# Mutating a minibinder against a RidA family protein

A tyrosine at the head of a loop rich in valine and proline was the most distinctive residue of the site on the target, a RidA family protein. Beside that loop lay two other loops and a helix bearing charged side chains. The binder was a 76-residue helical minibinder.

Target sequence: MTTQRLTRVPAPVVPGISDSVIDTATGLVYVSGVYVPVPEDFARSTELTFRALEEALVRAGTDLSHLVRVNVYVKHLDEEKLQTYRRVRDSIISAEHMPASTLVGVHSLYNHATIEIDAIAVL

Starting binder sequence: SELEELREYVKELFGEAAIDYAEDEEAKAKAAKSEEEKERIKEELVENLLNLKGGGEDAPPEVVERVKKYVDLALN

The two are predicted to dock like this:
């Protein structure tokens, strides 16, 4: 029996994770990490990754303006990548909807990704 | 058309951002200086699309077949 508390939005191809999980008691949405691998163009990878995040939020019934928090993972983080990330983020998320954020550098990411983002949103 | 049907299939499974990524790779393939480079771009695109949602080699055979067909048609 599926519990009333959690709604799981399935990942379309991969059975080992949910696309997102919704806690129906709070309206919080927990989104699995998303990425689009464009290792030769960090700005483009960041842009497409935010679009993948937006699509995941929409599938859960919410959108970017309802973000609560993001965790951002950047392969071999340096100052140039940080500045690029901030420019792209600011072009996509309005200042009044900016989420809480943690950004860290990592050694590697799956599938040649240079950036991956997971998120918490509210319905 | 077959290409349009396959594009919609890929979009439904992997999202619009994946289609935008594939279109970027199409432009690179059109600019390729050799058939070897073009084939490498196609092979990498198939791999990256299938891995987007963690399926990779474990994706159902139909998914693999359709992604390969999509890439072949879109990048030729």
């Amino acid at each position: 029996m599926t519990t009333q508390r959690l709604t799981r939005v399935p990942a379309p191809v991969v059975p080992g994770i949910s696309d997102s999980v919704i806690d129906t008691a709070t309206g919080l949405v927990y989104v699995s990490g998303v990425y689009v691998p464009v290792p030769e163009d960090f700005a483009r990878s960041t842009e497409l990754t935010f679009r993948a995040l937006e699509e995941a939020l929409v599938r859960a019934g919410t959108d970017l303006s309802h973000l609560v928090r993001v965790n951002v993972y950047v392969k071999h983080l340096d100052e140039e990548k940080l500045q690029t990330y901030r420019r792209v983020r600011d072009s996509i998320i309005s200042a009044e909807h900016m989420p809480a954020s943690t950004l860290v550098g990592v050694h590697s990411l799956y599938n040649h990704a240079t950036i991956e983002i997971d998120a918490i949103a509210v319905l | 058309s077959e290409l349009e049907e396959l594009r919609e299939y890929v979009k439904e499974l992997f999202g619009e951002a994946a289609i935008d990524y594939a279109e970027d790779e199409e432009a690179k393939a059109k600019a390729a200086k050799s058939e070897e480079e073009k084939e490498r771009i196609k092979e990498e695109l198939v791999e990256n699309l299938l891995n987007l949602k963690g399926g990779g080699e474990d994706a159902p055979p139909e998914v693999v077949e359709r992604v390969k067909k999509y890439v072949d048609l879109a990048l030729n």

All structures and changes in binding described here were predicted by computation, and none was measured. Each variant was compared with the parent, the best design up to that point.

In the starting model, binder helix 1 touched target Pro12 and Val13. Helix 2 ran along the target helix, from Arg44 to Glu55, and also reached Val36 and Glu40. Helix 3 met the target's loop tyrosine, Tyr35, along with Pro37, Tyr110 and Asn111.

## The charged side of the site

The first variant combined L13Y, E16Q, D20Y and D24E, and was computed to be strongly unfavorable. In the parent, binder Leu13 rested on target Pro12 and Glu16 made a backbone hydrogen bond with target Glu55, while Asp20 and Asp24 formed salt bridges with target Arg51 and Arg44, respectively. The variant could not be placed reliably on the target. Disturbing these charge pairs may have contributed, but no single mutation could be blamed.

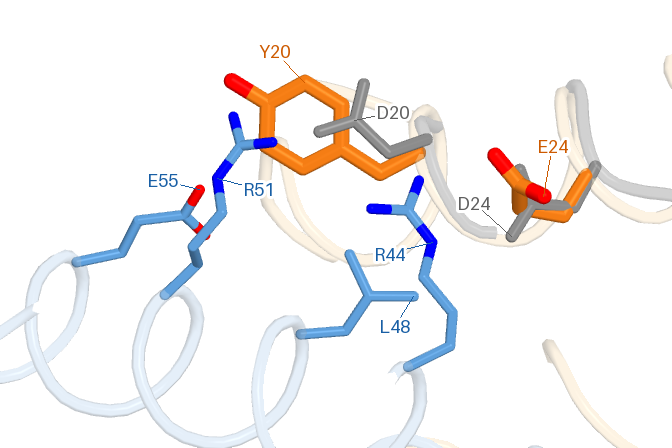
D20Y and D24E are laid onto the parent's pose near target Arg44, Leu48, Arg51 and Glu55, with old side chains in gray, new ones in orange and target residues in blue. Only one of the repeated predictions is pictured each time, with dashes for its possible hydrogen bonds; the description keeps to bonds found in a majority of the models.

Y21F was computed to be unfavorable. Binder Tyr21 had lain against target Val36, and with phenylalanine the binding mode became uncertain. The mutation kept the ring and removed only the hydroxyl, which suggested a role for that group, although the parent's contacts did not reveal one.

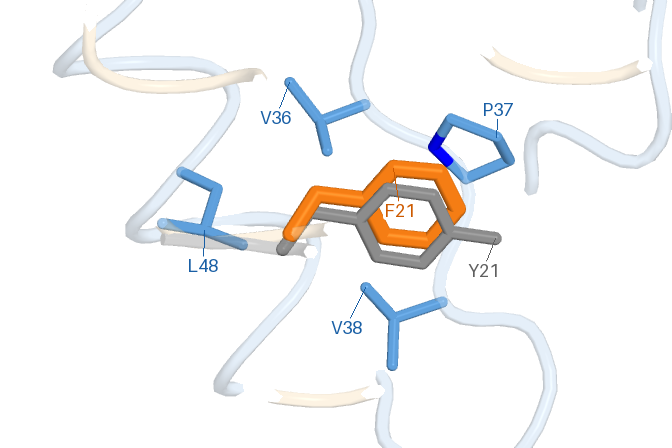
Y21F is shown beside target Val36, Pro37, Val38 and Leu48.

Made alone, D24E had a strongly unfavorable computed effect. The salt bridge from binder Asp24 to target Arg44 gave way to a model with no dependable pose. Glutamate keeps the charge but adds a methylene group, so the site probably required the shorter reach of aspartate. This mutation could have been enough to account for the first variant's result.

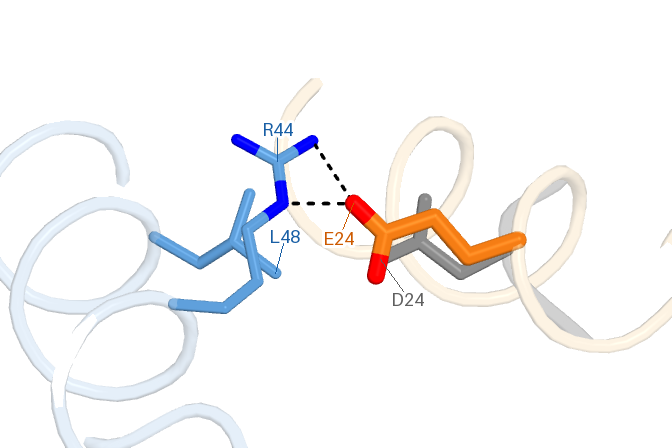
D24E is shown with target Arg44 and Leu48.

Together, F14G, E16Q, E47R and L52M were computed to be about neutral. Glycine gave up the contact of binder Phe14 with target Val13, and Gln16 kept the backbone hydrogen bond to target Glu55. Binder position 47, which had only grazed target Asn111, now formed a salt bridge with Glu40, and Met52 lay against target Val36 and Pro37 in place of Tyr35. The whole binder shifted: its Tyr21 moved from target Val36 to Leu48, its Ala17 left target Ala52, and its Glu44 replaced Glu25 beside target Glu40. Gains and losses apparently canceled, and the parent was retained.

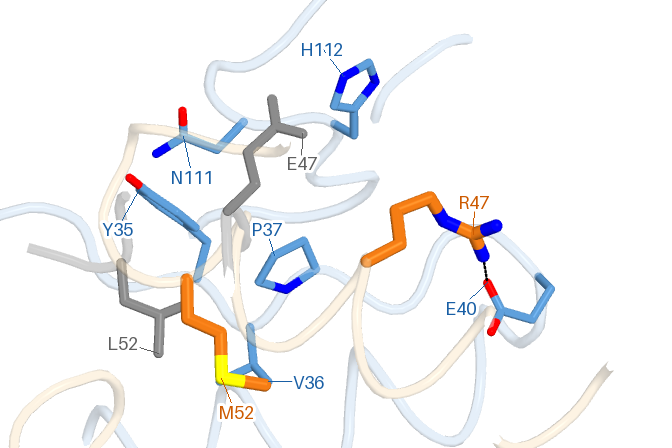
L52M and E47R are shown among target Tyr35, Val36, Pro37, Glu40, Asn111 and His112.

The computed effect of E25L was unfavorable. Binder Glu25 sat near the like charge of target Glu40, so removing it might have been expected to relieve repulsion, yet the leucine variant had no well-defined pose. The contacts did not explain this result.

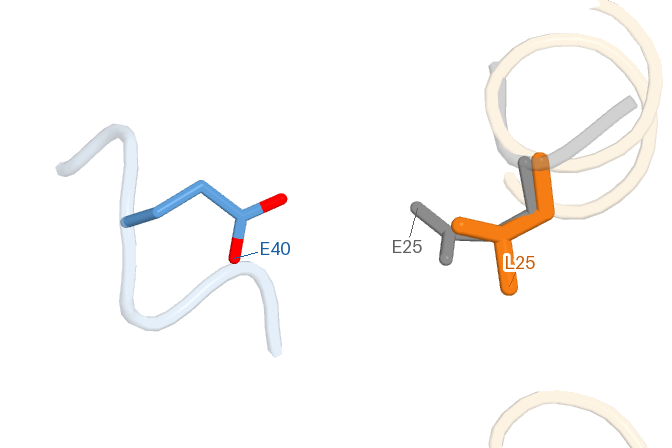
E25L is shown opposite target Glu40.

A variant carrying E16Q, D20L, D24P and N51H was computed to be highly unfavorable. It removed the acidic partners of target Arg51 and Arg44 and replaced binder Asn51, which had hydrogen-bonded with target Tyr35, Tyr110 and Asn111. No trustworthy complex emerged. Proline lacks the backbone amide hydrogen that a helix uses, and histidine is bulkier than asparagine, so several causes were plausible.

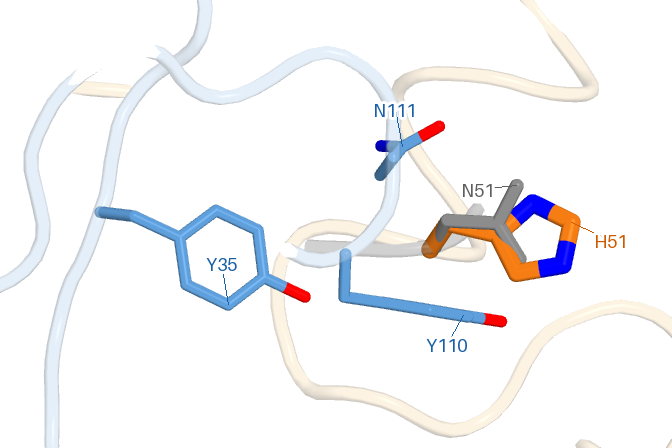
N51H is shown with target Tyr35, Tyr110 and Asn111.

D20E left predicted binding essentially unchanged. Binder Glu20 kept the salt bridge to target Arg51, reached Arg44 as well, and lay against target Leu48. The extra contacts brought no net gain, perhaps because exposed charge pairs compete with water, and the mutation was not kept. Position 20 thus tolerated a lengthening that position 24 had not.

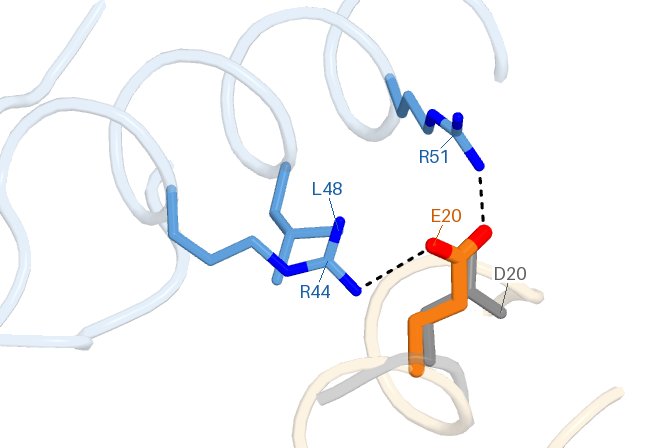
D20E is shown with target Arg44, Leu48 and Arg51.

For K28L, the computed change was unfavorable. Binder Lys28 had formed a salt bridge with target Glu40, which leucine could not do, and the variant's placement was uncertain. The lysine may also have offset the repulsion between binder Glu25 and the same target glutamate.

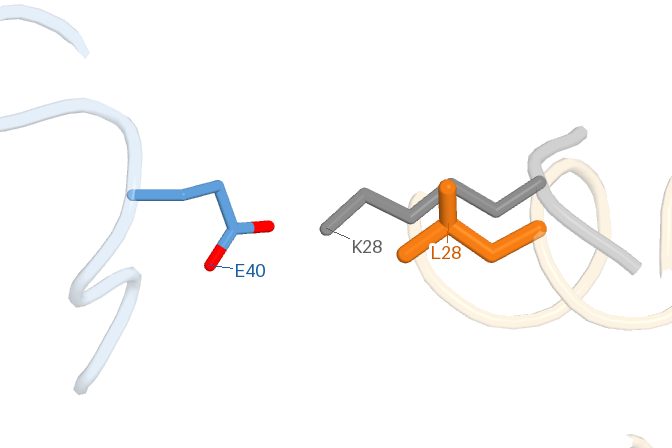
K28L is shown opposite target Glu40.

## The target's loops and the binder helices facing them

N48R was computed to be favorable. Binder Asn48 had touched target Pro37 and made a backbone hydrogen bond with Asn111. Arginine kept both interactions and extended to target Pro39 and His112, while binder Tyr21 gained a hydrogen bond to the backbone of target Pro37. The long, flexible side chain probably suited the span between the two loops, where its methylene groups could lie against the proline rings. This variant became the parent.

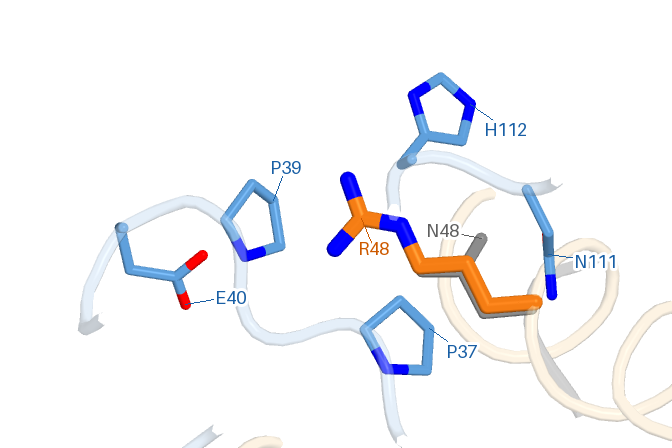
N48R is shown among target Pro37, Pro39, Glu40, Asn111 and His112.

The combination of A17R, Y21R, D24R and N51T proved strongly unfavorable in the computation. Binder Ala17 had fitted against target Arg51 and Ala52, Tyr21 had covered Val36 and Val38, Asp24 had paired with Arg44, and Asn51 had hydrogen-bonded with Tyr35 and Tyr110. The variant yielded no reliable pose. Crowding at position 17 and positive charge facing the target's arginines were likely liabilities, though neither was isolated.

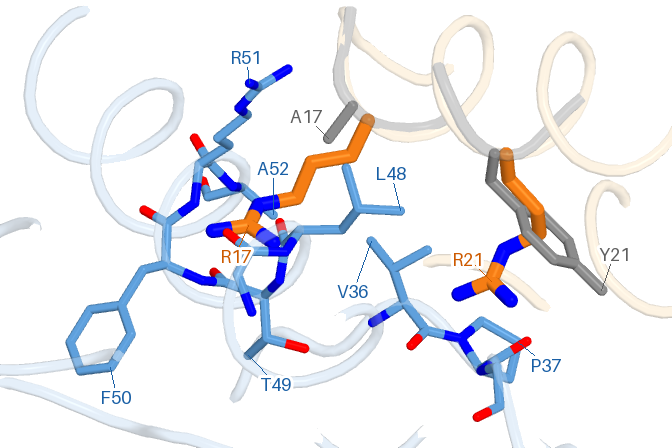
A17R and Y21R are laid onto the parent's pose near target Val36, Pro37, Val38, Leu48, Arg51 and Ala52.

E16Q, D20L, L52M and K53Y were jointly computed to be favorable. Binder Gln16 preserved the backbone hydrogen bond to target Glu55 without the like charge. Leu20 gave up the salt bridge to target Arg51 but stayed against target Leu48, and Met52 added target Pro37 to the existing contact with Tyr35. Binder Lys53 had touched target Pro12 and Val13 and paired with the binder's own Asp19; tyrosine kept the Val13 contact, and its backbone hydrogen-bonded to that of target Val14. Less repulsion and better nonpolar contact may have produced the gain, but credit could not be divided. All four mutations were carried forward.

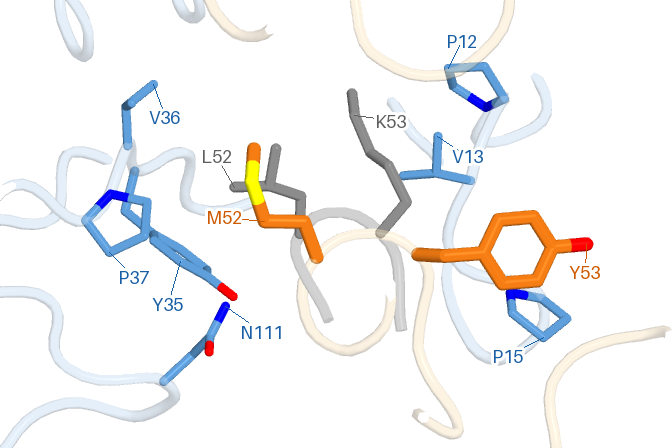
K53Y and L52M are shown with target Pro12, Val13, Pro15, Tyr35, Val36, Pro37 and Asn111.

R48Y produced a large unfavorable change in computed binding. Binder Arg48 had lain along target Pro37 and Pro39, with a backbone hydrogen bond to Asn111, whereas the tyrosine variant could not be positioned with confidence. Aromatic rings often pair well with proline, but here a rigid ring probably could not follow the path taken by arginine.

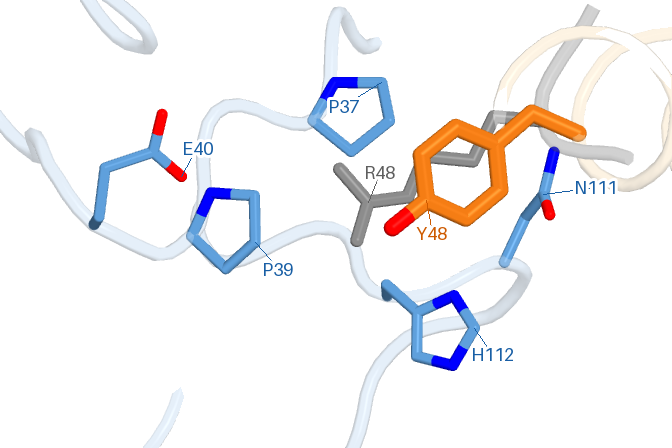
R48Y is shown among target Pro37, Pro39, Glu40, Asn111 and His112.

The variant with Y21F, N51V, M52I and Y53L was likewise computed to be strongly unfavorable. It removed the groups through which binder Tyr21 bonded to target Pro37 and Asn51 to Tyr110 and Asn111. It also changed the side chains meeting target Tyr35 and Pro37 (Met52) and Val13 (Tyr53). No dependable binding mode remained. Lost hydrogen bonds and β-branched residues in helix 3 were both possible causes, and only Y21F had been examined alone.

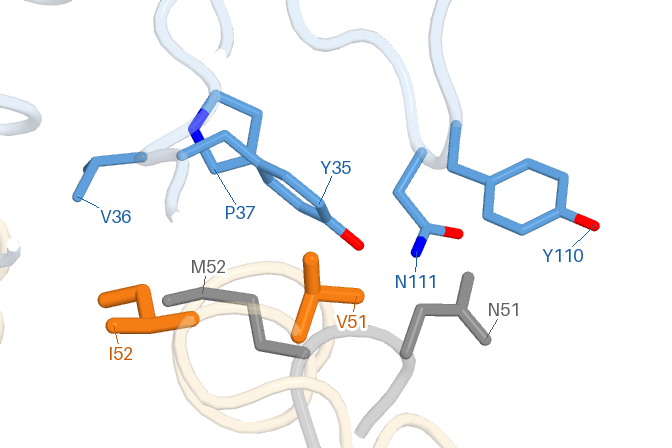
N51V and M52I are shown with target Tyr35, Val36, Pro37, Tyr110 and Asn111.

## The Tyr35–Pro37 segment and its surroundings

The computed effect of A18Y was favorable. Binder Ala18 had made no persistent contact with the target, whereas tyrosine lay against target Val36 and Pro37 and hydrogen-bonded to the backbone of Tyr35. Nearby, binder Asn51 exchanged its side-chain hydrogen bond with target Tyr110 for a backbone one, Gly55 gained a backbone hydrogen bond to the same residue, and Met52 left target Tyr35. The ring appeared to fill unused space while carrying a polar tip to the target's main chain. This variant became the parent.

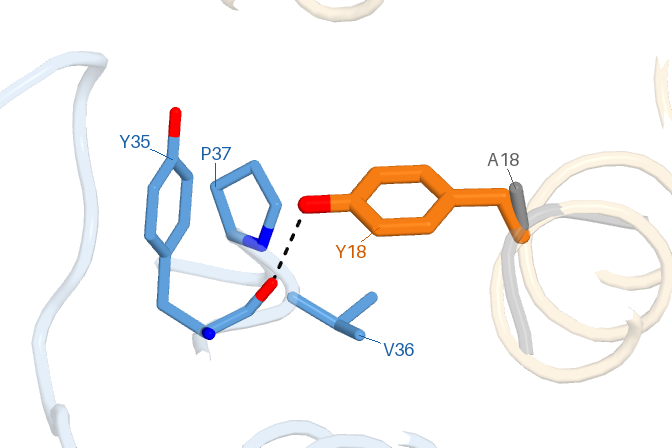
A18Y is shown against target Tyr35, Val36 and Pro37.

Y18F was computed to be unfavorable. Phenylalanine still touched target Val36 and Pro37 but lost the hydrogen bond to Tyr35. Binder Arg48 left target His112 and gained a hydrogen bond to the Pro37 backbone and a salt bridge with Glu40, and Met52 returned to target Tyr35. These adjustments did not compensate, which suggested that the hydroxyl of Tyr18 contributed beyond the ring itself.

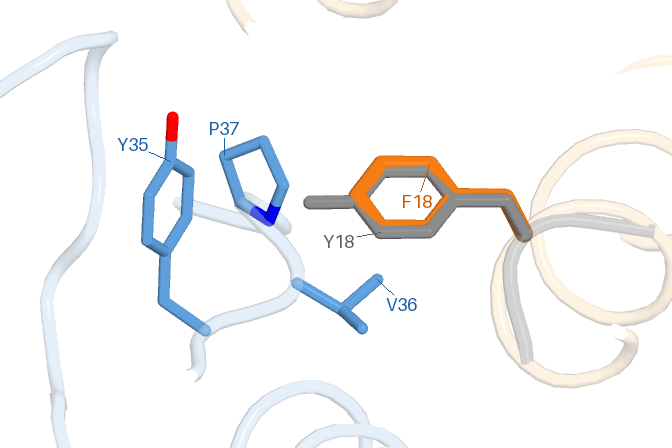
Y18F is shown against target Tyr35, Val36 and Pro37.

With Y18R, R40K, R48N and P60S, the computed change was strongly unfavorable. Binder Arg18 only brushed target Tyr35, Val36 and Ala52. Asn48 held none of the arginine's contacts with target Pro37, Pro39, Asn111 and His112, and binder Asn51 lost its contact with Tyr110 and its hydrogen bond to Asn111. Binder positions 40 and 60 had no lasting target contact before or after, so the changes at 18 and 48 were the likelier causes.

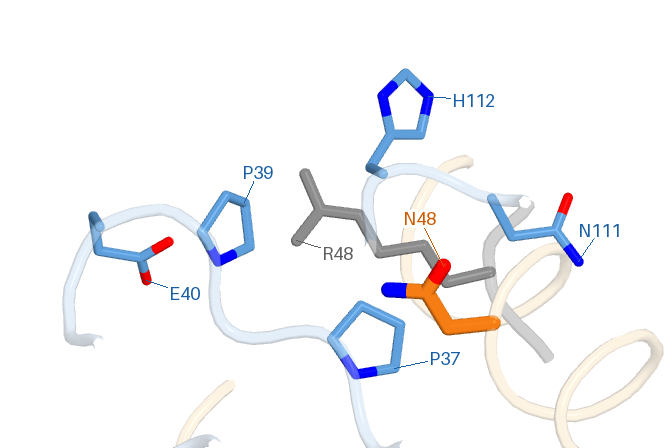
R48N is shown among target Pro37, Pro39, Glu40, Asn111 and His112.

Q16A, E25D, R48N and Y53F together were computed to be highly unfavorable. In the parent, binder Gln16 bonded to target Glu55, Glu25 sat near Glu40, Arg48 spanned the Pro37 and Asn111 loops, and Tyr53 touched Val13. The variant's pose was unresolved. Reversing the favorable N48R mutation probably contributed, but the other mutations could not be excluded.

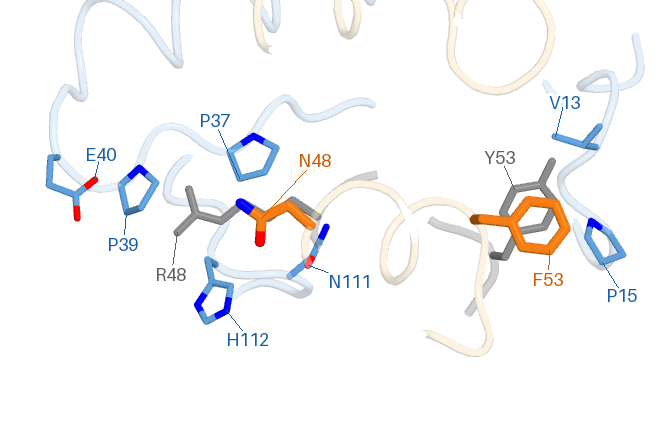
R48N and Y53F are shown with target Val13, Pro15, Pro37, Pro39, Glu40, Asn111 and His112.

## The complete interface

The best design was the A18Y variant, which differed from the start by E16Q, A18Y, D20L, N48R, L52M and K53Y. Its computed binding was far more favorable than that of the starting design, and its interface was predicted with confidence.

Final binder sequence: SELEELREYVKELFGQAYILYAEDEEAKAKAAKSEEEKERIKEELVERLLNMYGGGEDAPPEVVERVKKYVDLALN

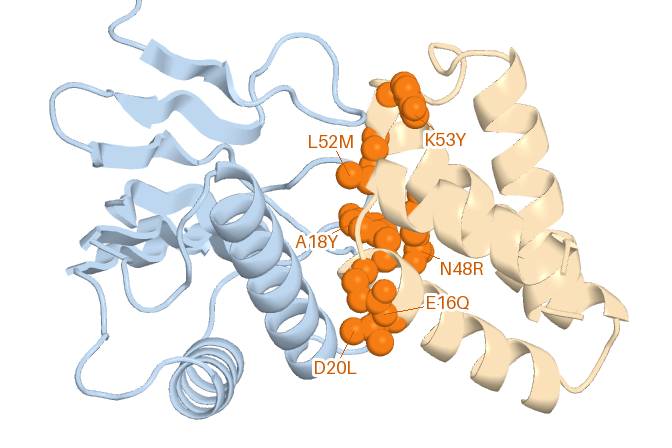
The whole final complex is shown with the target in pale blue, the binder in pale orange and the side chains that differ from the start as orange spheres.

The predictions favored a binder that covered the target's Tyr35–Pro39 loop while hydrogen-bonding to its backbone. Tyrosines at binder positions 18 and 21 did both, and phenylalanine was a poorer choice at each. Position 48 favored a long, flexible arginine reaching from target Pro37 and Pro39 to Asn111 and His112, over either asparagine or tyrosine. Binder Asn51 held target Tyr110 and Asn111, and every variant that replaced it was computed to be unfavorable, although always with other mutations present.

On the charged side, the predictions favored a short aspartate at binder position 24 for target Arg44, lysine at 28 for target Glu40, and glutamate over leucine at 25. Position 20 was more permissive, accepting glutamate or, within a set of mutations, leucine against target Leu48. Gln16, Met52 and Tyr53 were supported only as part of that set. Binder Leu13, Phe14 and Tyr53 gave nonpolar cover to target Val13, and the small Ala17 fitted against target Ala52. The changes that the predictions most clearly argued against were lengthening Asp24, placing tyrosine at 48, removing the hydroxyl at 18 or 21, and replacing the charges at 25 or 28 with leucine.